User: What is the target?

Expert: It is an ASCH domain-containing protein from a Candidatus Bathyarchaeota archaeon, possibly just one domain of it.

User: The binder is a nanobody, and these are the sequences.

Target: MKTLVFSKEYKNKILSGKKTSTLRLKTLLKKGDLVNIIVGGEKIGVAKIIQVKKVTLKELSTSEVIKDGFKSKKQLLKALRKHYPSANLTEQTTLYLITFLLQ

Starting nanobody: QVQLVESGGGLVQPRGSLRLSCAASGFTSKIFSMSWYRQAPGKEREMVSTIFFANGLINYSDSVKGRFTISRDNAKNTVYLHMNSLKPEDTAVYYCNARTSSSRPWGQGTQVTVSS

Computed backbone of the complex, before any changes:
């Protein structure tokens, strides 16, 4: 079974439904895939992938930012830069917005 | 320990309605969400609906969307599944499940039978 891995700080946001998506630079995931959700090295459950959307950081809506677990695009960008310190992230950077439904 | 007790199952005619209840009791860990699952004979258990406690987010499987409604009574730690426009393919044992800070308890299940 495929896996989505998260930093430990996202555990409560994922379990509580405050985070229902993730942004990744690349992915092999597709709608309908079942994935193990691993947070801080711990499996917290299985999720179904319900959407994989190719987006730029400029295109992200307020609704998409909130569903990703952030209060603002500025906060989201800060988290992305922390998780991808070697990437040269710009407004035109293409990412995959992966929406998952915890089972 | 969170304990879950389902009720409200029974025999119903097609296009009929039922309301299932799931009562959470015991000294509880933090509950993040509660869900309804169902298992028909010879099939795998499937998610029907989930309600998240922190923000009220609700999810439905495609097979029940528009016919079933999940709701929560915060004062009673009770979650309901309102089932409308029932079909024979809705026949299953319905299980309540909670995601808590420490465990994922399941109820015993309640049988729903939609007869022709």
């Amino acid at each position: 079974m495929k896996t989505l891995v998260f930093s430990k700080e996202y555990k409560n946001k994922i379990l509580s439904g405050k985070k229902t998506s993730t942004l990744r630079l690349k992915t092999l995931l597709k709608k309908g895939d079942l994935v193990n959700i691993i947070v801080g090295g711990e499996k917290i459950g299985v999720a179904k992938i319900i959407q994989v959307k190719k987006v730029t950081l400029k295109e992200l809506s307020t609704s998409e930012v909130i569903k990703d677990g952030f209060k603002s695009k500025k906060q989201l960008l800060k988290a992305l830069r922390k998780h991808y310190p070697s990437a040269n992230l710009t407004e035109q950077t293409t990412l995959y917005l992966i929406t998952f439904l915890l089972q | 320990q969170v304990q879950l007790v389902e009720s409200g199952g029974g025999l119903v005619q097609p296009r009929g309605s039922l309301r299932l209840s799931c009562a959470a009791s015991g000294f509880t860990s933090k509950i993040f969400s509660m869900s309804w699952y169902r298992q028909a004979p010879g099939k795998e258990r499937e998610m029907v609906s989930t309600i998240f406690f922190a923000n009220g987010l609700i999810n439905y499987s495609d097979s029940v969307k528009g016919r079933f409604t999940i709701s929560r009574d915060n004062a009673k730690n009770t979650v309901y599944l309102h089932m409308n426009s029932l079909k024979p393919e809705d026949t299953a044992v319905y299980y309540c499940n909670a995601r808590t800070s420490s465990s994922r308890p399941w109820g015993q299940g309640t049988q729903v039978t939609v007869s022709s």

Where is the site?

Expert: It spans the target's helix residues N12 and I14 to S16, loop residues G17, K18 and T20, strand residues I44, G45, K48, L101 and L102, and the terminal Q103. Numbering is sequential along each chain, with no antibody scheme. All structures and binding outcomes here are computed, not measured.

User: What happens with F52W and L57W in the nanobody's CDR2, plus R99G in CDR3?

Expert: The model predicts a large loss. Originally, F52 rests against target L15, S16 and G17, L57 grazes target G17 and T20, and R99 hydrogen-bonds to the target backbone at I44 and Q103. This candidate has no reliable placement. Added bulk or the missing arginine could be responsible.

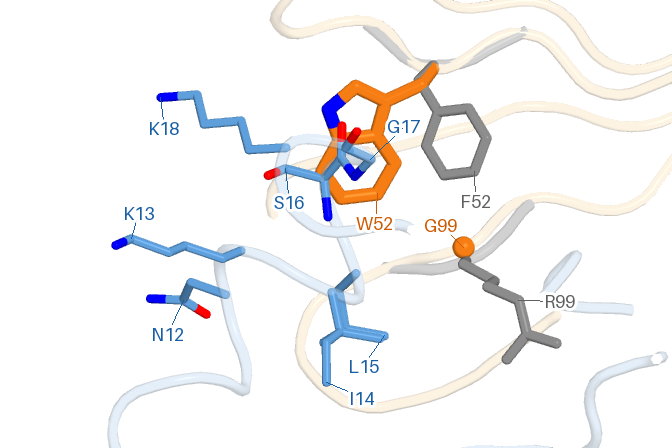
F52W and R99G overlaid on the earlier pose near target N12 to K18, with old side chains gray, new ones orange and target residues blue. The close-ups each come from a single predicted structure, whose polar contacts are dashed; only those that persist from model to model count as bonds in the text.

User: And F32Y in CDR1?

Expert: Predicted affinity is higher, making this the best design so far. Tyrosine keeps phenylalanine's packing against target L15 and S16 and adds a hydrogen bond to target N12, presumably through its hydroxyl. That seems to outweigh losing framework Y37's hydrogen bond to the target's Q103 backbone.

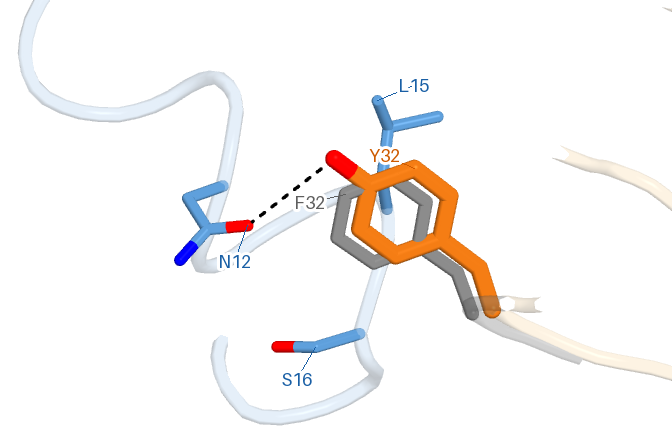
F32Y beside target N12, L15 and S16.

User: From there, what about N55G and N59D in CDR2, with R104E in CDR3?

Expert: This candidate is far less likely to bind, by the model. N55 and R104 hydrogen-bond to the target backbone at G17 and Q103 respectively, and N59 leans on target L101. With all three replaced, no dependable pose emerges, and the blame cannot be divided.

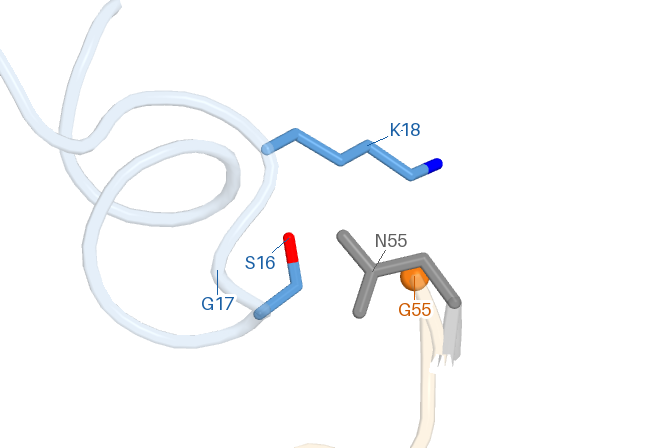
N55G overlaid on the earlier pose near target S16, G17 and K18.

User: How do Y32H, F52V and R104E fare?

Expert: They are predicted to weaken binding sharply, and the complex is left uncertain. Both rings lying on target L15 and S16 give way to smaller side chains, while an acid replaces the arginine bonded to target Q103. Any of these might contribute.

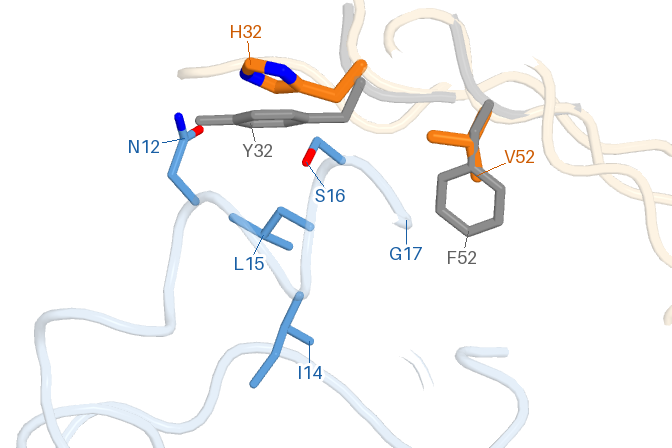
F52V and Y32H overlaid on the earlier pose near target N12 and I14 to G17.

User: What does L57E do alone?

Expert: It brings a large predicted loss. Leucine lies against target G17, whereas the glutamate candidate has no trustworthy pose. A charge is probably costly where a nonpolar side chain covers the target's loop.

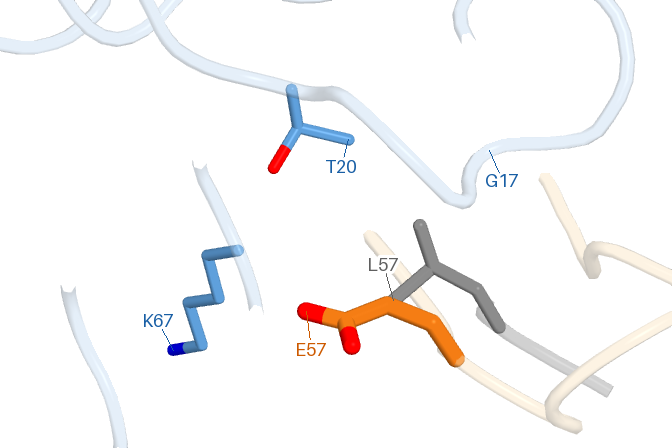
L57E with target G17, T20 and K67.

User: And K30R in CDR1?

Expert: Predicted affinity is essentially unchanged, so K30 stays. Lysine makes no lasting contact and arginine only brushes target N12, consistent with a peripheral position.

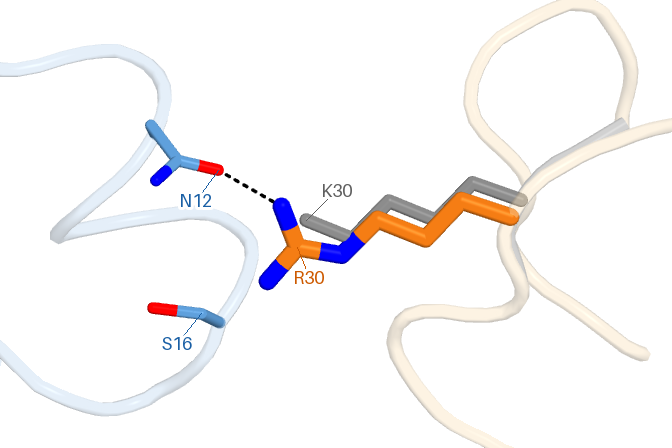
K30R near target N12 and S16.

User: What about F52Y?

Expert: It is superior by the score and joins Y32 in the best design so far. Both rings pack against target L15, S16 and G17, so these contacts do not explain the difference.

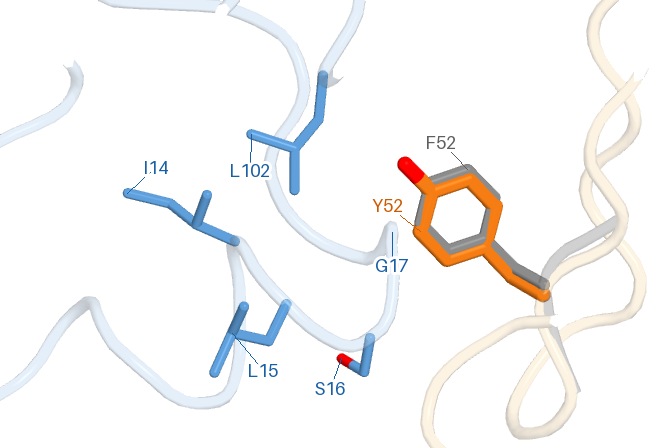
F52Y with target I14 to G17 and L102.

User: What comes of S33T in CDR1, I58K in CDR2 and R104N?

Expert: The score is about level, and none is kept. T33 and K58 come into faint contact with target L15 and L101 respectively, while N104 gives up the hydrogen bond to target Q103. The binder's M47 and T50 now pack against that Q103, and Y52 bonds to the target's L102 backbone, but R99 loses its packing on L102. These changes may offset one another.

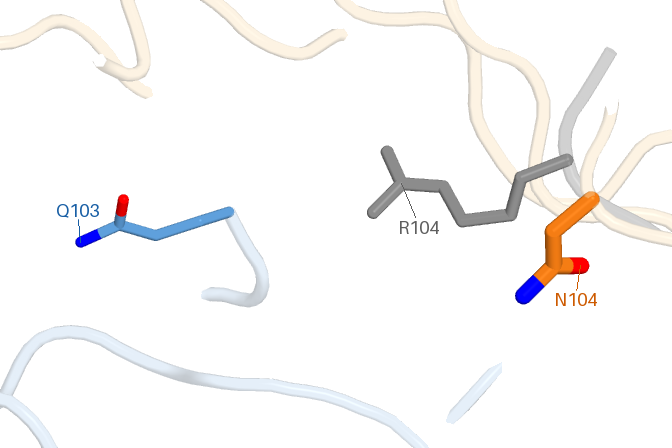
R104N near target Q103.

User: And Y32F, N55V and R99F together?

Expert: Predicted affinity is much lower, with no convincing pose. The substitutions remove the polar groups available for hydrogen bonds to target N12, G17, I44 and Q103. Hydrophobic side chains cannot supply those bonds, though no single substitution is isolated.

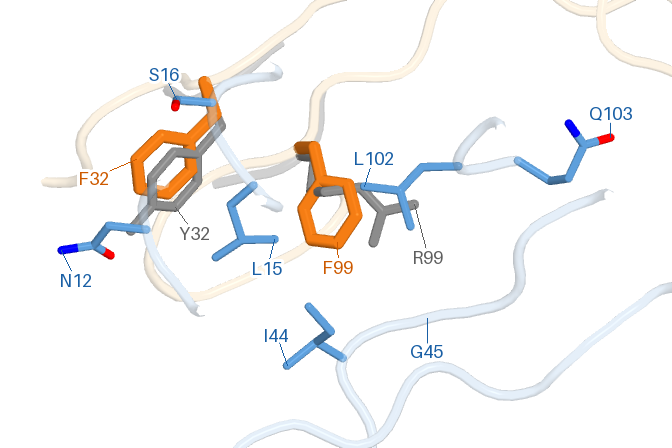
R99F and Y32F with target N12, L15, S16, I44, G45, L102 and Q103.

User: How does Y32N compare?

Expert: It is inferior by the score, so Y32 stays. Asparagine still touches target S16 and hydrogen-bonds to the L15 backbone, but loses the bond to N12. The nanobody shifts: T50 and Y52 gain packing on target L101, while Y52 leaves target S16 and R99 loses its bond to target I44. Polarity alone apparently cannot replace tyrosine's ring and reach.

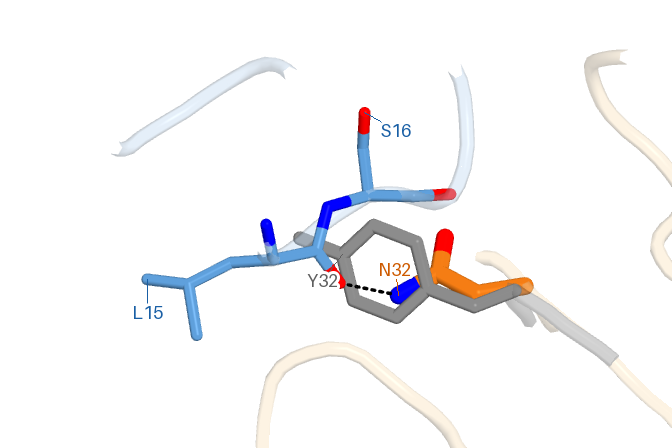
Y32N near target L15 and S16, with the old binder overlaid on the new pose.

User: What about S102G in CDR3?

Expert: It makes little predicted difference and is not kept. Neither serine nor glycine holds a contact with the target.

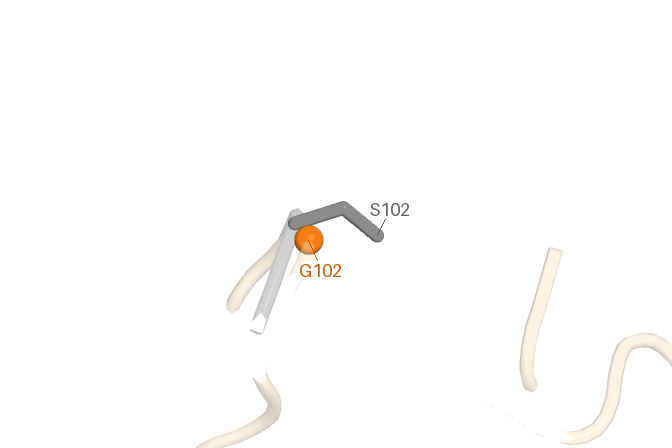
S102G, with no target residue close enough to draw.

User: And its neighbor, S101K?

Expert: Binding is predicted to weaken greatly. Serine has no stable target contact, yet the lysine candidate cannot be placed reliably. The contacts offer no explanation, although an effect on CDR3's shape is conceivable.

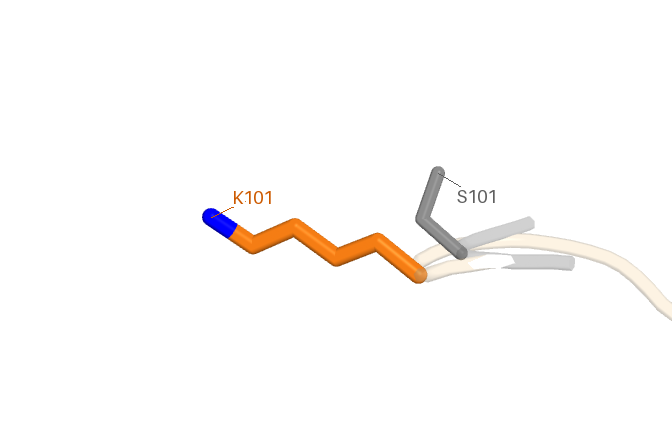
S101K, with no target residue close enough to draw.

User: What about S33T with F53V and A54V in CDR2?

Expert: This is a predicted gain, and all three enter the best design so far. Their own contacts are slight: T33 newly grazes target L15, position 53 remains free, and position 54 still brushes target S16 but no longer K18. Elsewhere, the binder's M47 and T50 gain packing on target Q103 and Y52 on target L101, while R104 loses its hydrogen bond. The benefit may be indirect, and no one substitution can be credited.

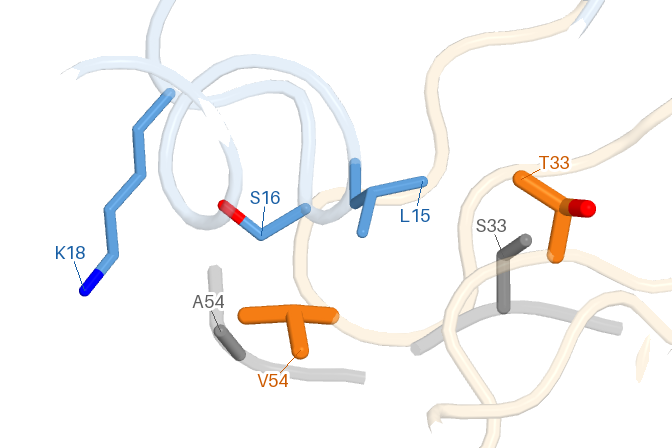
A54V and S33T near target L15, S16 and K18.

User: On that design, what does R104H do?

Expert: Predicted binding holds steady, and R104 stays. Arginine now only skims target Q103, and histidine only skims target I44, so little seems to depend on either.

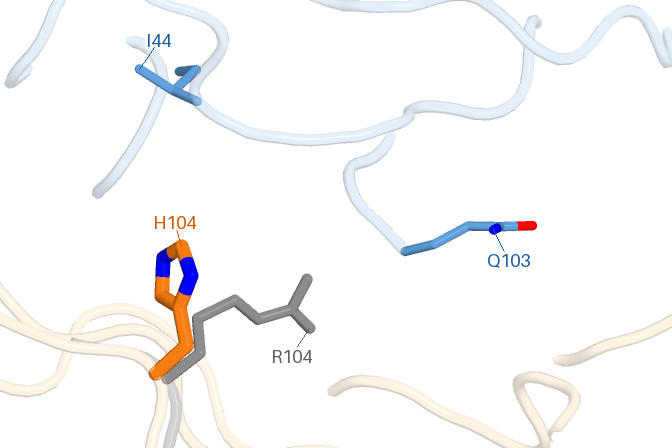
R104H near target I44 and Q103.

User: How about Y32I, Y52L and N55T?

Expert: The candidate is far inferior by the score. I32 keeps only target S16, losing L15 and the bond to N12. Y52 packs on target S16, G17, L101 and L102 and bonds to the L102 backbone, whereas L52 makes only glancing contacts. T55 loses the bond to target G17. The pose moves, and N59's hydrogen bonds to target L101 and L102 disappear. New packing by the binder's T50 and L57 apparently fails to compensate.

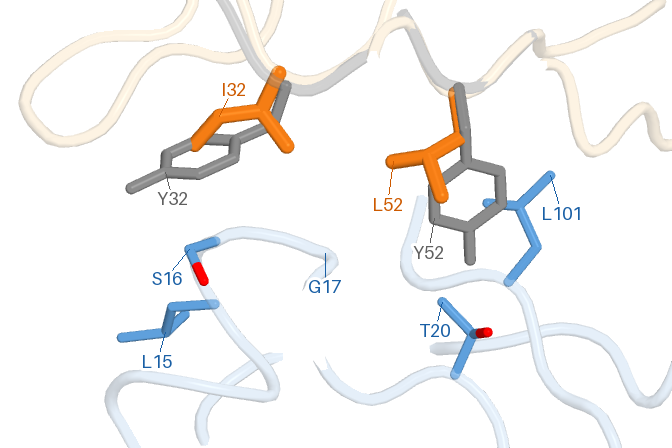
Y52L and Y32I near target L15 to G17, T20 and L101, with the old binder overlaid on the new pose.

User: And N55D alone?

Expert: It is much less likely to bind, by the model, and gives no credible pose. Asparagine hydrogen-bonds to the target's G17 backbone. Aspartate is similar in size but charged and unable to donate that bond, which suggests this position needs a donor.

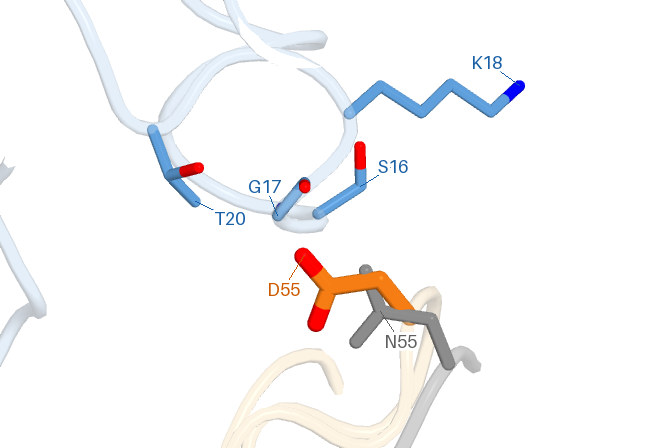
N55D overlaid on the earlier pose near target S16, G17, K18 and T20.

User: Which design is best overall?

Expert: The one carrying F32Y, S33T, F52Y, F53V and A54V. Its predicted affinity is far higher than the starting design's, and its interface is modelled with confidence.

Final nanobody: QVQLVESGGGLVQPRGSLRLSCAASGFTSKIYTMSWYRQAPGKEREMVSTIYVVNGLINYSDSVKGRFTISRDNAKNTVYLHMNSLKPEDTAVYYCNARTSSSRPWGQGTQVTVSS

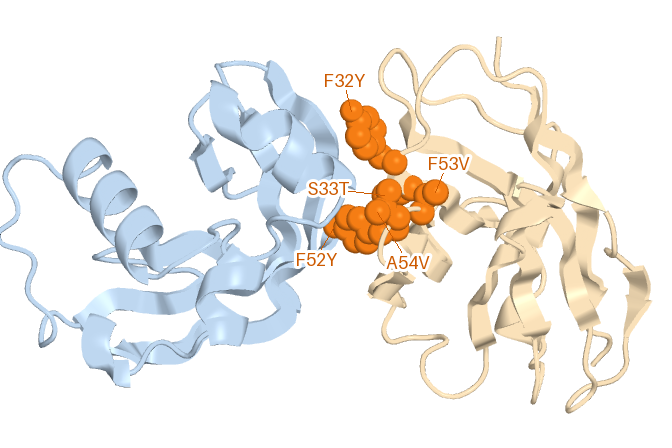
The whole final complex, with the target pale blue, the binder pale orange and side chains that differ from the start as orange spheres.

User: What does this target want from a binder?

Expert: The predictions favor tyrosine at binder positions 32 and 52. Y32 covers target L15 and S16 while hydrogen-bonding to N12, and Y52 spans target S16, G17, L101 and L102.

They also favor side chains that hydrogen-bond to the target's backbone: N55 to G17, N59 to L101 and L102, and R99 to I44 and Q103, although N59 and R99 are only ever replaced in combinations. The binder's L57 adds nonpolar packing on target L101, and M47 and T50 rest against target Q103. In the framework, Y60's backbone and D62's carboxylate engage target K48, despite the like charge of binder K65 nearby.

Binder positions 30, 102 and 104 tolerate the single substitutions tried. The predictions argue against acids at 55 or 57, lysine at 101, asparagine at 32, and combinations that strip away the aromatic rings or the hydrogen bonds to the target's backbone.